Side-Chain Replacements in a Nanobody Facing a BON Domain-Containing Protein

The target is a BON domain-containing protein from Hyphomicrobiales, and the binder is a nanobody, a single antibody domain. Residues are numbered sequentially along each chain as shown.

Target sequence: MAWWIPGSRDVINGIAVTPPEQDAPILVEEAVRLALEKDPLVDAAQVRVGVRRRVVRLTGWTKTEAIRAAAEADAWFVFSVDDVINEIEVGS

Starting nanobody, the first parent: QVQLVESGGGLVQAGGSLRLACIASGRTSSILAMAWFRQAPGKEREFVAAIYVLNGYTYYGESVKGRFTISRDNAKNTVYLQMNRLKPEDTAVYFCAALVTISESGPTRRSKRFWGQGTQVTVSS

Co-folded model of the target and the binder:
């Protein structure tokens, strides 16, 4: 049986749609990944997203500090995110 | 550590324009991005627009793209939202938000989203 439900479409009206009341970390993670994928500055394949209790942890690599900062900001576009811990490494 | 004060809200007829301002004070050198959110009665707070401090990149919610413009003053402590072709659906409390770095330890950065008090925008038909 498909696990996907229409609640994921609440994100469609804008990046920062609050998830349903019974949000699991996976729903927040999916919203953050969507936000990263929409950002042309960020190569989402090089950023890992971990979520626990509306706290987002970002790891991986970006080429520049500006891209690292953009990835962090993208997570904050998801309204249901309460905290972001940015552990992305910047190449030099 | 960062205080945000919105201004420019009010009552406007459909089709009209308003310009919101958000002035940041306190430890503003740590601001990574500034944004506008809005909350209509009975609805969840939603993203409107953002501007990234380091590169000036702007990003818009789908419902306002093409009608609203976010910009930042050269002083770097003030962000504006120019709202054109306003619709009754745009009626909401508009909140300024600032994304602020609160610590960096080695490769780890922690940030926090600070909110303003909100300013009411009412669009009448």
């Amino acid at each position: 049986m498909a696990w996907w439900i229409p609640g994921s479409r609440d994100v469609i009206n804008g990046i920062a749609v609050t998830p349903p009341e019974q949000d699991a970390p996976i729903l927040v993670e999916e919203a953050v990944r969507l936000a990263l994928e929409k950002d042309p500055l960020v190569d989402a394949a090089q950023v890992r997203v971990g979520v626990r209790r509306r706290v987002v942890r970002l790891t991986g690599w970006t080429k520049t500090e500006a891209i690292r900062a953009a990835a962090e900001a993208d997570a904050w576009f998801v309204f249901s995110v309460d905290d972001v811990i940015n552990e992305i490494e910047v190449g030099s | 550590q960062v205080q945000l004060v919105e201004s420019g809200g009010g009552l406007v007829q459909a089709g009209g324009s308003l310009r919101l301002a958000c002035i940041a004070s306190g430890r503003t050198s740590s601001i990574l991005a500034m944004a506008w959110f809005r909350q209509a009665p009975g609805k969840e707070r939603e993203f409107v627009a953002a501007i990234y401090v380091l590169n000036g990149y702007t990003y818009y919610g789908e419902s306002v793209k093409g009608r609203f413009t976010i910009s930042r003053d050269n002083a770097k402590n003030t962000v504006y939202l120019q709202m054109n072709r306003l619709k009754p659906e745009d009626t909401a409390v508009y909140f300024c938000a600032a994304l602020v770095t609160i610590s960096e330890s080695g490769p780890t950065r922690r940030s926090k989203r600070f909110w303003g008090q909100g300013t009411q925008v009412t669009v009448s038909s």

The structures described here, and every stated effect on binding, came from a structure prediction model rather than a laboratory test.

The first mutant carried L54->V and N55->S in CDR2 and P107->T in CDR3. I'd call this set neutral for binding the target, as a prediction. In the parent, L54 lightly touched target A66 and A69, N55 lightly touched target L41, and the backbone of P107 hydrogen-bonded to target R68. V54 lost its contacts, while S55 and T107 kept theirs. A bond made by the backbone can survive a change of side chain, which may be why position 107 accepted threonine. The starting nanobody remained the parent.

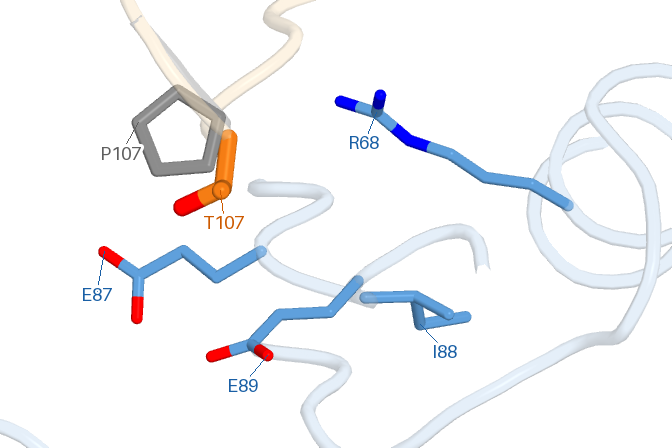
Close-up of P107->T, with the old side chain in gray, the new one in orange and target residues R68, E87, I88 and E89 in blue. Here and below, any dashes link polar atoms that lie close in one sampled model; the text follows the consensus of the predictions, so the two can differ.

The second mutant combined L32->K in CDR1 with A50->T and Y59->R in CDR2. The predicted binding call for this trio against the target was no change. L32 had made no steady contact, whereas K32 packed against target A69 and formed a salt bridge with target E72. T50 stayed against target F77, as A50 had been. Y59 had also packed on F77; R59 left it for target A35 and D74, pairing with the aspartate's charge. Meanwhile binder R109 lost its salt bridge with E72. The new charge pairs were probably offset by the contacts given up. The parent was unchanged.

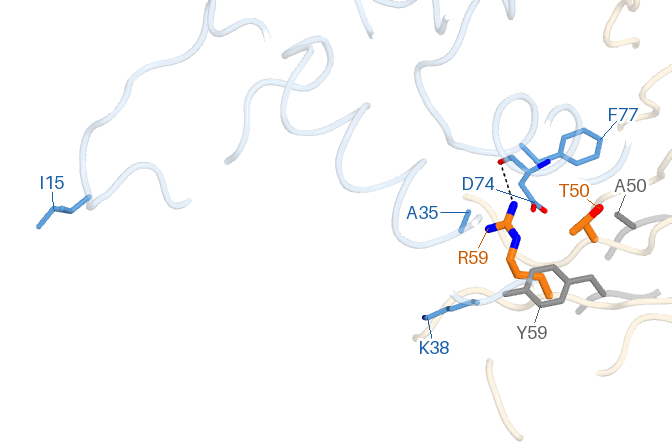
Close-up of Y59->R and A50->T, with target residues I15, A35, K38, D74 and F77.

Next came N55->D in CDR2 with L99->W and R113->D in CDR3. Mutant N55->D, L99->W, R113->D; the target binding was, by prediction, greatly diminished. In the parent, the R113 side chain hydrogen-bonded to the backbone of target W76, F79 and V81 and packed on W76. L99 rested on target A73 and W76, and N55 lay near L41. The model could not place the mutant reliably, so its new contacts cannot be read. Replacing a positive side chain with a negative one at 113 may have cost those hydrogen bonds, but the three replacements were not separated. The parent stayed as it was.

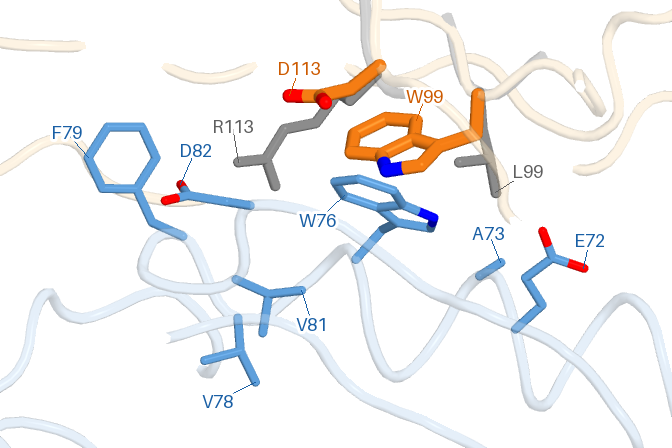
Close-up of R113->D and L99->W, laid onto the earlier design's pose, with target residues E72, A73, W76, V78, F79, V81 and D82.

Two CDR3 replacements followed, L99->I and R109->K. Effect on predicted affinity, L99->I with R109->K: strongly beneficial. L99 had packed on target A73 and W76, and I99 kept only W76. R109 had formed salt bridges with target E65 and E72 despite sitting near the like charge of target R68; K109 stayed near R68 without either salt bridge. The listed contacts shrank, so they do not explain the gain, nor do they show which replacement mattered. Both were carried forward into a new parent.

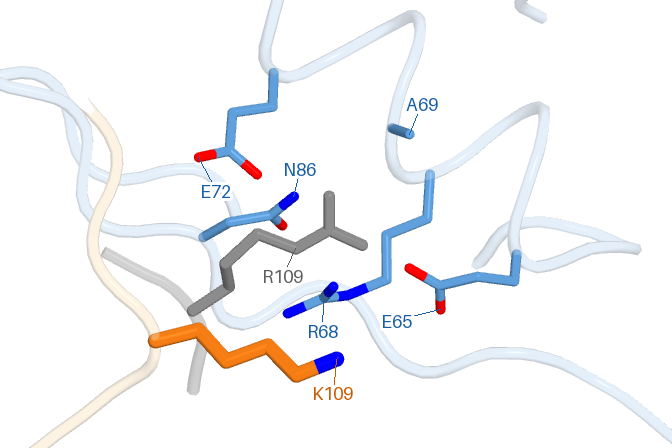
Close-up of R109->K, with target residues E65, R68, A69, E72 and N86.

The following mutant held Y52->L in CDR2 and I99->L and E104->S in CDR3. Applied to the parent, this combination was predicted to disfavor binding. Y52 had hydrogen-bonded to target D39 and D74 and packed on L41, A70, A73 and F77, but L52 packed on A70 alone. L99 regained A73 alongside W76, and position 104 touched nothing before or after. Leucine has no polar group in its side chain to replace tyrosine's hydrogen bonds, which may have counted in this pose, though I99->L was changed at the same time. None of the three was kept.

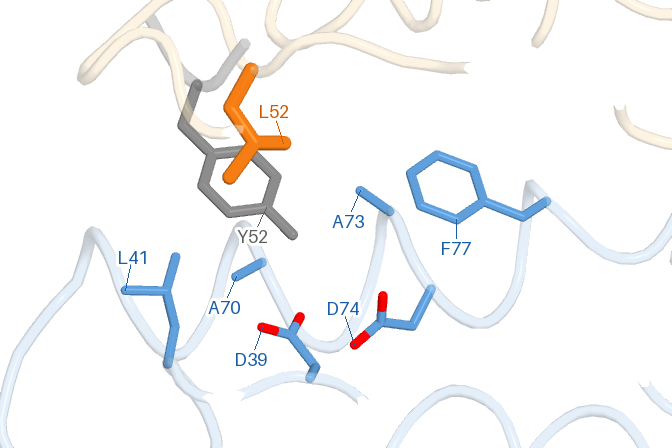
Close-up of Y52->L, with target residues D39, L41, A70, A73, D74 and F77.

A single replacement in CDR1 came next, A33->M. With A33->M, this binder was predicted to grip the target better. The small A33 had only brushed target A73 and F77, while M33 packed firmly on A73. The binder also shifted on the target: E44 and T108 gained contacts with target F79 and E87, the backbone of P107 hydrogen-bonded to R68, and Y52 lost its contacts with D39 and L41. Methionine's larger nonpolar side chain probably suited this part of the surface, although the shift may have contributed. M33 joined the parent.

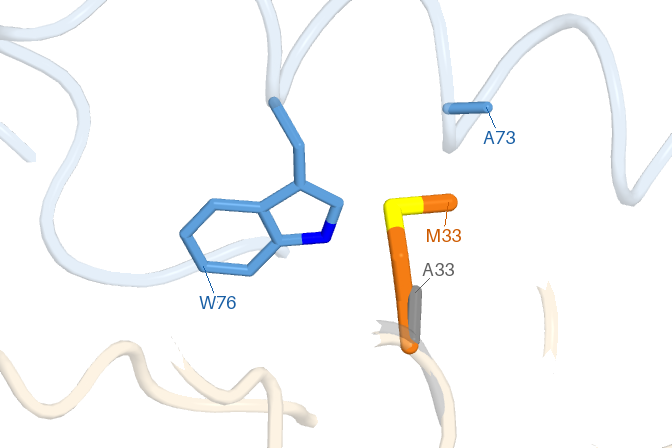
Close-up of A33->M, with the old binder laid onto the new pose and target residues A73 and W76.

R110->H, in CDR3, was also tested alone. I'd call R110->H a winner for binding the target, as far as the prediction goes. R110 had formed a salt bridge with target D83 and packed on I85. H110 hydrogen-bonded to D83 and packed on both residues. The smaller, aromatic histidine may have combined polar and packing contacts better than arginine did, but the contacts alone hardly settle the matter. H110 was carried forward.

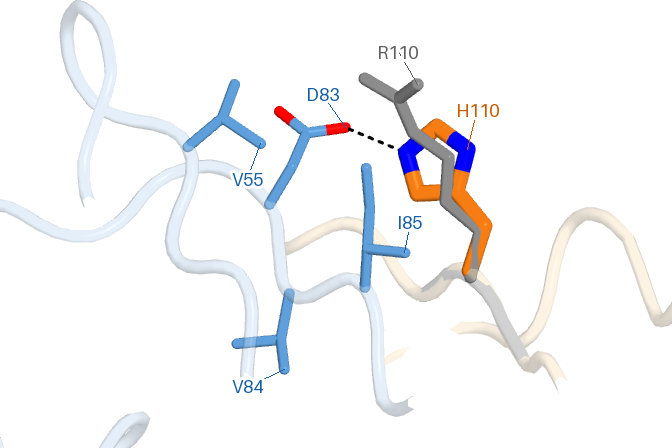
Close-up of R110->H, with target residues V55, D83, V84 and I85.

Another triple mutant joined L32->H in CDR1, Y52->L in CDR2 and K109->T in CDR3. The predicted binding call for these replacements against the target was a gain. L32 had lightly touched target E72, and H32 hydrogen-bonded to it. Y52, which in this parent had bonded to the backbone of target A69 and packed on A69 and A73, gave way to an L52 that only grazed A73. K109 lost its salt bridge with E72; T109 hydrogen-bonded to R68 instead and kept a backbone-to-backbone bond with target N86. The pose shifted, bringing Y57 against L41. Polar H32 probably made up for part of what E72 lost, but no single replacement can be credited. All three entered the parent.

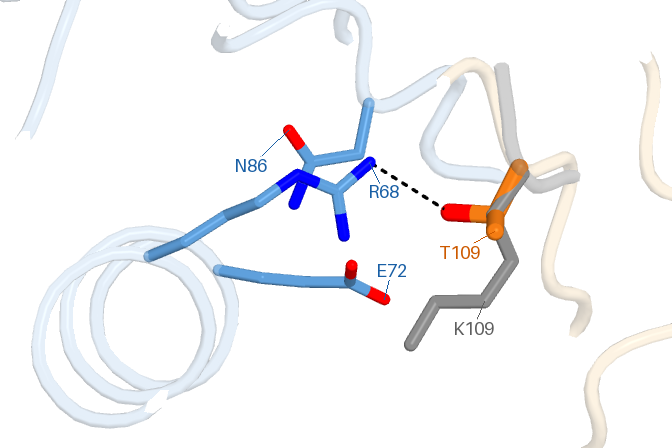
Close-up of K109->T, with target residues R68, E72 and N86.

Three CDR3 positions were then changed together: I99->L, G106->S and H110->R. Mutant I99->L, G106->S, H110->R; the target binding was predicted to be severely diminished. L99 still packed on W76, and position 106 had no steady contact in either form. H110 had bonded to D83 and packed on D83 and I85, but R110 kept only I85, in a shifted pose. Losing the polar link to D83 may have hurt, though the replacements were not separated. The parent kept I99, G106 and H110.

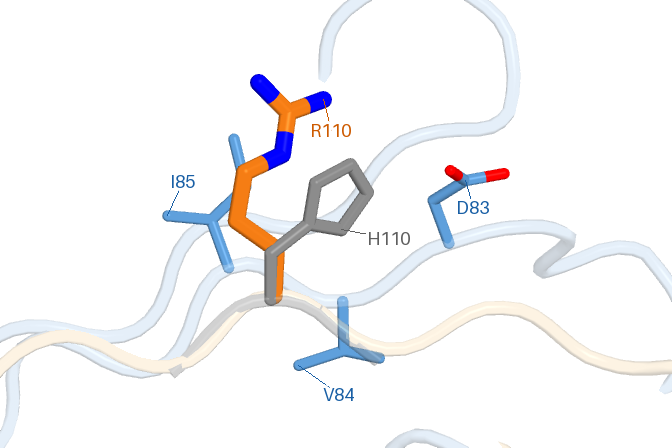
Close-up of H110->R, with target residues D83, V84 and I85.

In CDR2, L54->Y, Y57->R and Y59->W were made together. Effect on predicted affinity, L54->Y with Y57->R and Y59->W: none expected. Y54 lightly touched target E65, A66 and A69, just as L54 had, and R57 stayed on L41. W59 kept Y59's contacts with A73 and F77 and added A70, while T109 lost its bond to R68. Exchanging one large aromatic for another at 59 probably preserved the packing there. The parent did not change.

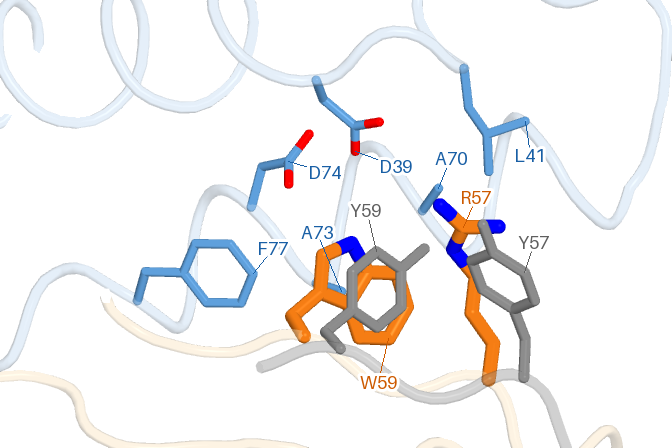
Close-up of Y59->W and Y57->R, with target residues D39, L41, A70, A73, D74 and F77.

The next set was M33->D in CDR1, A50->G in CDR2 and R113->L in CDR3. Applied to the parent, it was predicted to disfavor binding strongly. M33 had packed on A73, W76 and F77, whereas D33 only brushed F77. Position 50 touched F77 lightly throughout. R113 had hydrogen-bonded through its side chain to the backbone of W76, V78, F79 and V81, and its own backbone had bonded to that of D82; L113 merely packed on W76. The pose moved, and framework residues F37 and R45 lost F79. Leucine cannot make side-chain hydrogen bonds, a likely part of the loss, but D33 may have contributed too. The parent was retained.

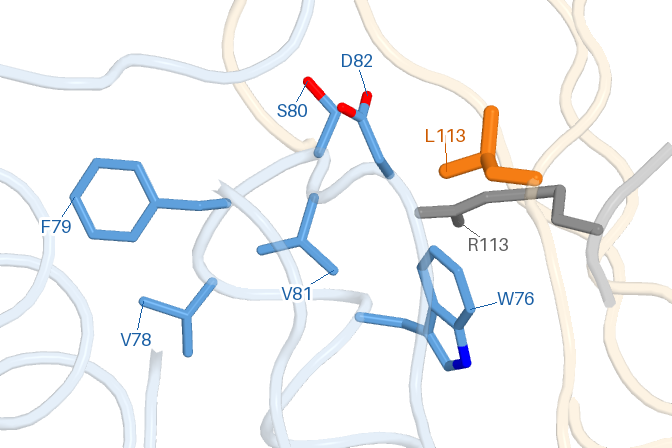
Close-up of R113->L, with target residues W76, V78, F79, S80, V81 and D82.

I99->F was then tried by itself in CDR3. With I99->F, this binder was predicted to grip the target about the same. Both I99 and F99 packed on W76. Elsewhere, F37 lost F77 and F79 and E44 lost F79, while H32 packed on E72 and L54 on E65 and A66. Another nonpolar side chain probably served equally well beside the tryptophan. I99 stayed in the parent.

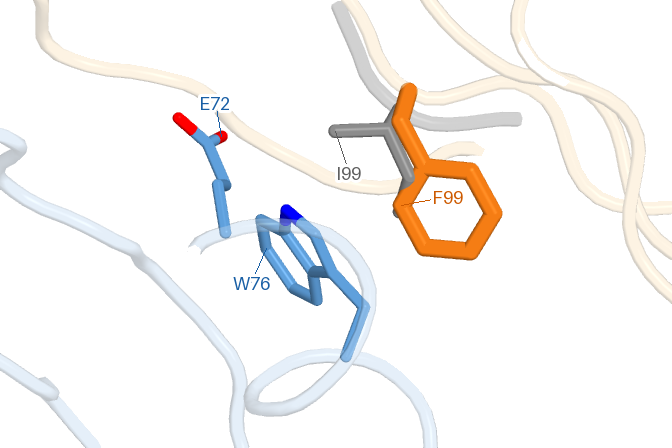
Close-up of I99->F, with target residues E72 and W76.

The same position received a smaller side chain in I99->V. I'd call I99->V neutral for binding the target, again by prediction. V99 kept the contact with W76, although the pose shifted and T109 lost its bond to R68. Valine is nonpolar like isoleucine, which may be all that this contact needed. The parent again kept I99.

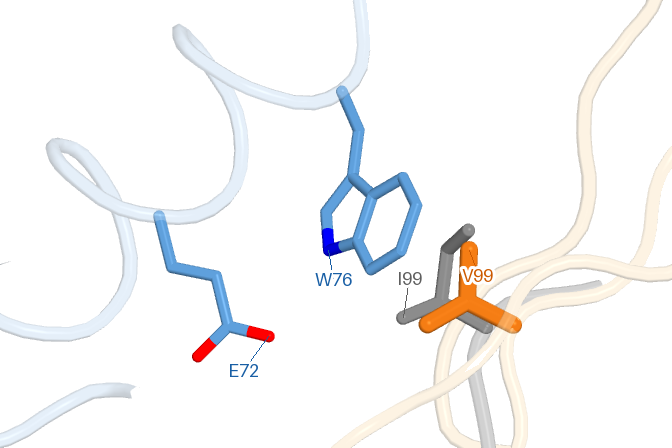
Close-up of I99->V, with target residues E72 and W76.

In CDR2, L52->E put a negative charge where a nonpolar side chain had been. The predicted binding call for L52->E against the target was no change. L52 had lightly touched A73; E52 lightly touched A69, A70 and A73. The pose shifted and the bond between T109 and R68 was lost. With such slight contact at 52, there was probably little to gain or lose. L52 remained in the parent.

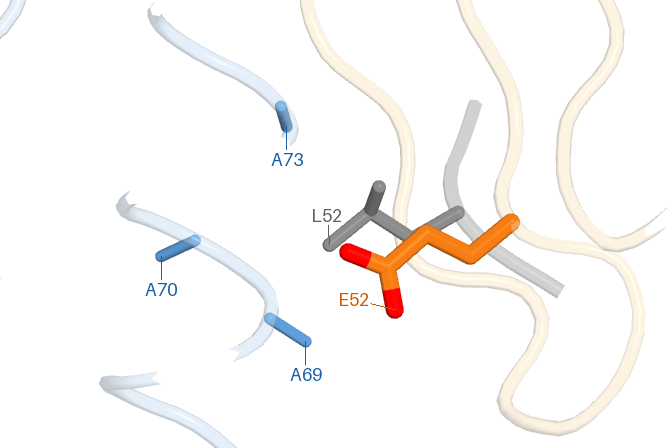
Close-up of L52->E, with target residues A69, A70 and A73.

The next mutant carried I99->T, P107->S and T108->I, all in CDR3. Mutant I99->T, P107->S, T108->I; the target binding was predicted to be preserved. T99 still packed on W76, the backbone of S107 still bonded to R68, and I108 still packed on E87. Only T109's bond to R68 disappeared. Keeping the main contact at each changed position probably accounts for the result. The parent stood.

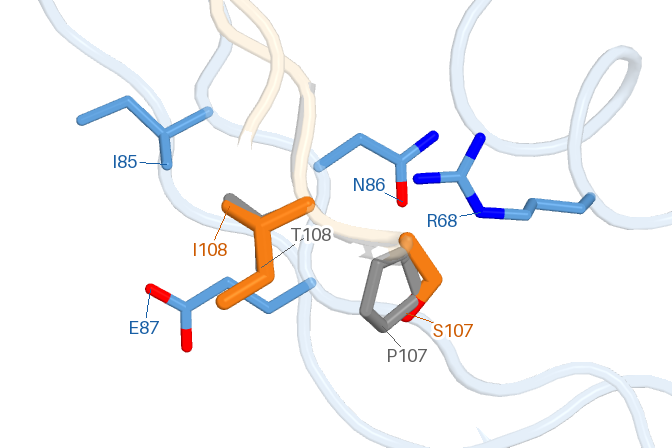
Close-up of T108->I and P107->S, with target residues R68, I85, N86 and E87.

P107->G, also in CDR3, removed the side chain at 107 altogether. Effect on predicted affinity, P107->G: none expected. The backbone hydrogen bond to R68 was present with either residue, which fits a position whose contact does not depend on its side chain. The parent kept P107.

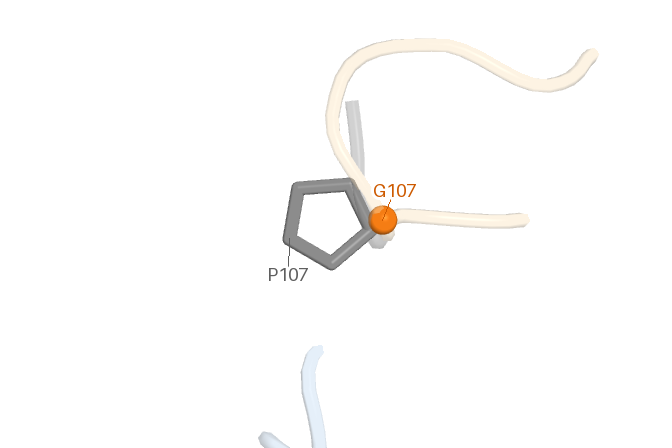
Close-up of P107->G, where no target residue is close enough to be drawn.

L54->R placed a long, positively charged side chain in CDR2. Applied to the parent, L54->R was predicted to be binding-neutral. L54 had lightly touched E65, A66 and A69, and R54 made no steady contact, not even with the acidic E65. T109 also lost its bond to R68. The original touch was probably too slight to matter much. L54 was kept.

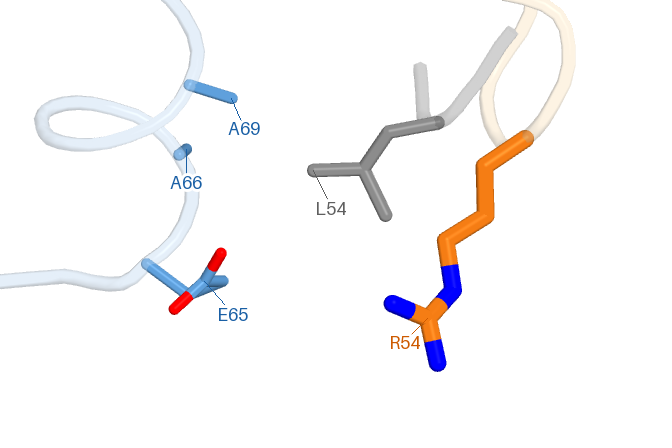
Close-up of L54->R, with target residues E65, A66 and A69.

R113->D was now tested alone. With R113->D, this binder was predicted to grip the target far worse. The arginine's side-chain bonds to the backbone of W76, V78, F79 and V81 vanished, as did the backbone bond to D82 and the packing on F79. D113 still packed on W76 but lay near the like charge of target D82. Repulsion between the two acids probably added to the loss of hydrogen bonds. R113 stayed in the parent.

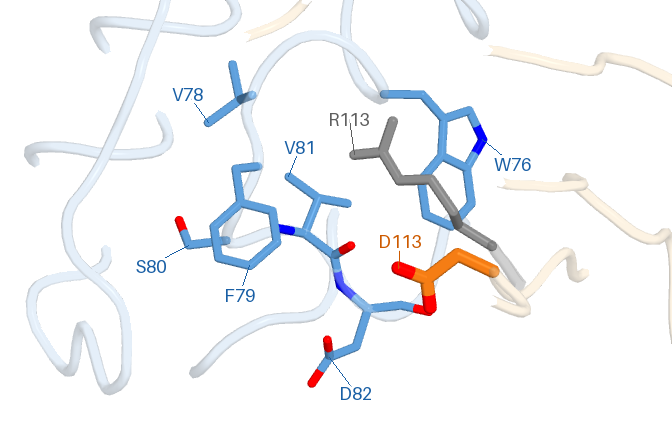
Close-up of R113->D, with target residues W76, V78, F79, S80, V81 and D82.

The remaining mutant joined H32->F in CDR1 with T108->Y and R113->Y in CDR3. I'd call this trio a clear loser for binding the target, on the model's evidence. F32 packed on A69, E72 and W76 but gave up the hydrogen bond to E72. Y108 stayed on E87. Y113 packed on W76 and lost every hydrogen bond that R113 had made. The pose shifted, and F37 and E44 lost their packing. An aromatic ring at 113 evidently did not replace arginine's polar contacts, although the other two changes may have played a part. The parent was unchanged.

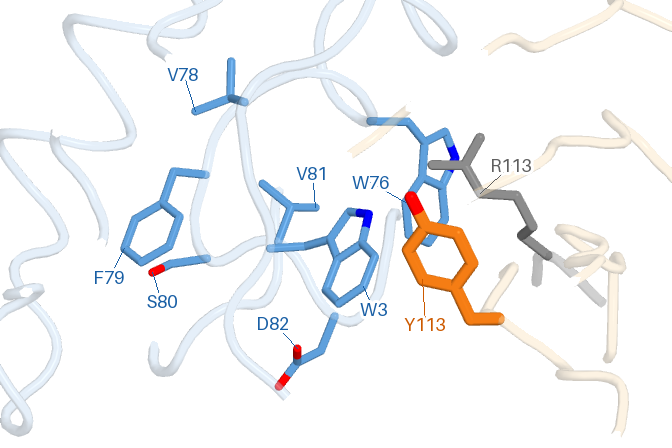
Close-up of R113->Y, with target residues W3, W76, V78, F79, S80, V81 and D82.

The overall best was therefore the parent formed by L32->H, Y52->L and K109->T, which also carried A33->M, L99->I and R110->H. Its binding was predicted to be far better than that of the starting nanobody.

Best nanobody: QVQLVESGGGLVQAGGSLRLACIASGRTSSIHMMAWFRQAPGKEREFVAAILVLNGYTYYGESVKGRFTISRDNAKNTVYLQMNRLKPEDTAVYFCAAIVTISESGPTTHSKRFWGQGTQVTVSS

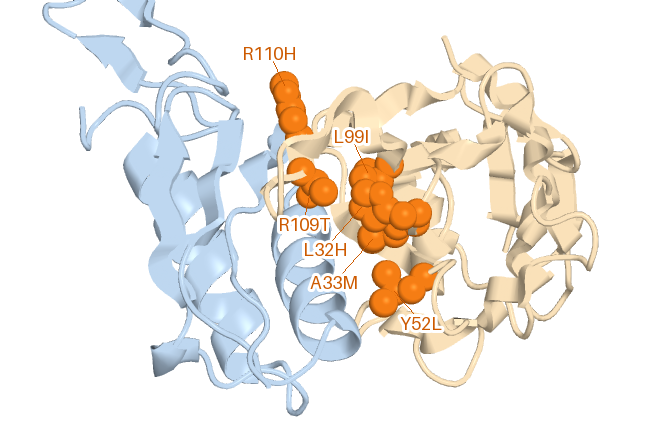
The whole final complex, with the target in pale blue, the binder in pale orange and the side chains that differ from the start as orange spheres.

Taken together, the predictions favor a binder that covers the target's aromatic patch, W76, F77 and F79, and supplies polar partners around it. The firmest lesson concerns binder position 113. It calls for arginine, whose side chain hydrogen-bonds to the target's backbone from W76 to V81. Aspartate alone was predicted to be very damaging, and leucine and tyrosine appeared only in mutants that fared equally badly. An acid there, close to D82, is especially to be avoided.

Position 33 favors a sizeable nonpolar side chain: methionine improved on alanine by itself, while aspartate appeared only in a losing combination. Position 110 favors histidine, facing D83 and I85. It beat arginine alone, and arginine's return coincided with a large loss. Position 32 may suit a polar side chain that can reach E72, but histidine was never tested apart from other changes.

Position 99 needs to rest on W76, and isoleucine, valine and phenylalanine were predicted to do so equally well. Threonine was tolerated in combination; leucine's return came only in losing combinations, so its own effect is unknown. Position 107 works through its backbone and accepted several side chains. Positions 52 and 54 make light contact in the best design and are unpromising places to seek large gains. At 59, an aromatic side chain suits A73 and F77, though arginine was tolerated in the starting design. The bond from T109 to R68 seems dispensable, since several mutants lost it with no predicted change in binding. Counting contacts is thus a poor guide here: it matters more which ones are kept, above all those of R113.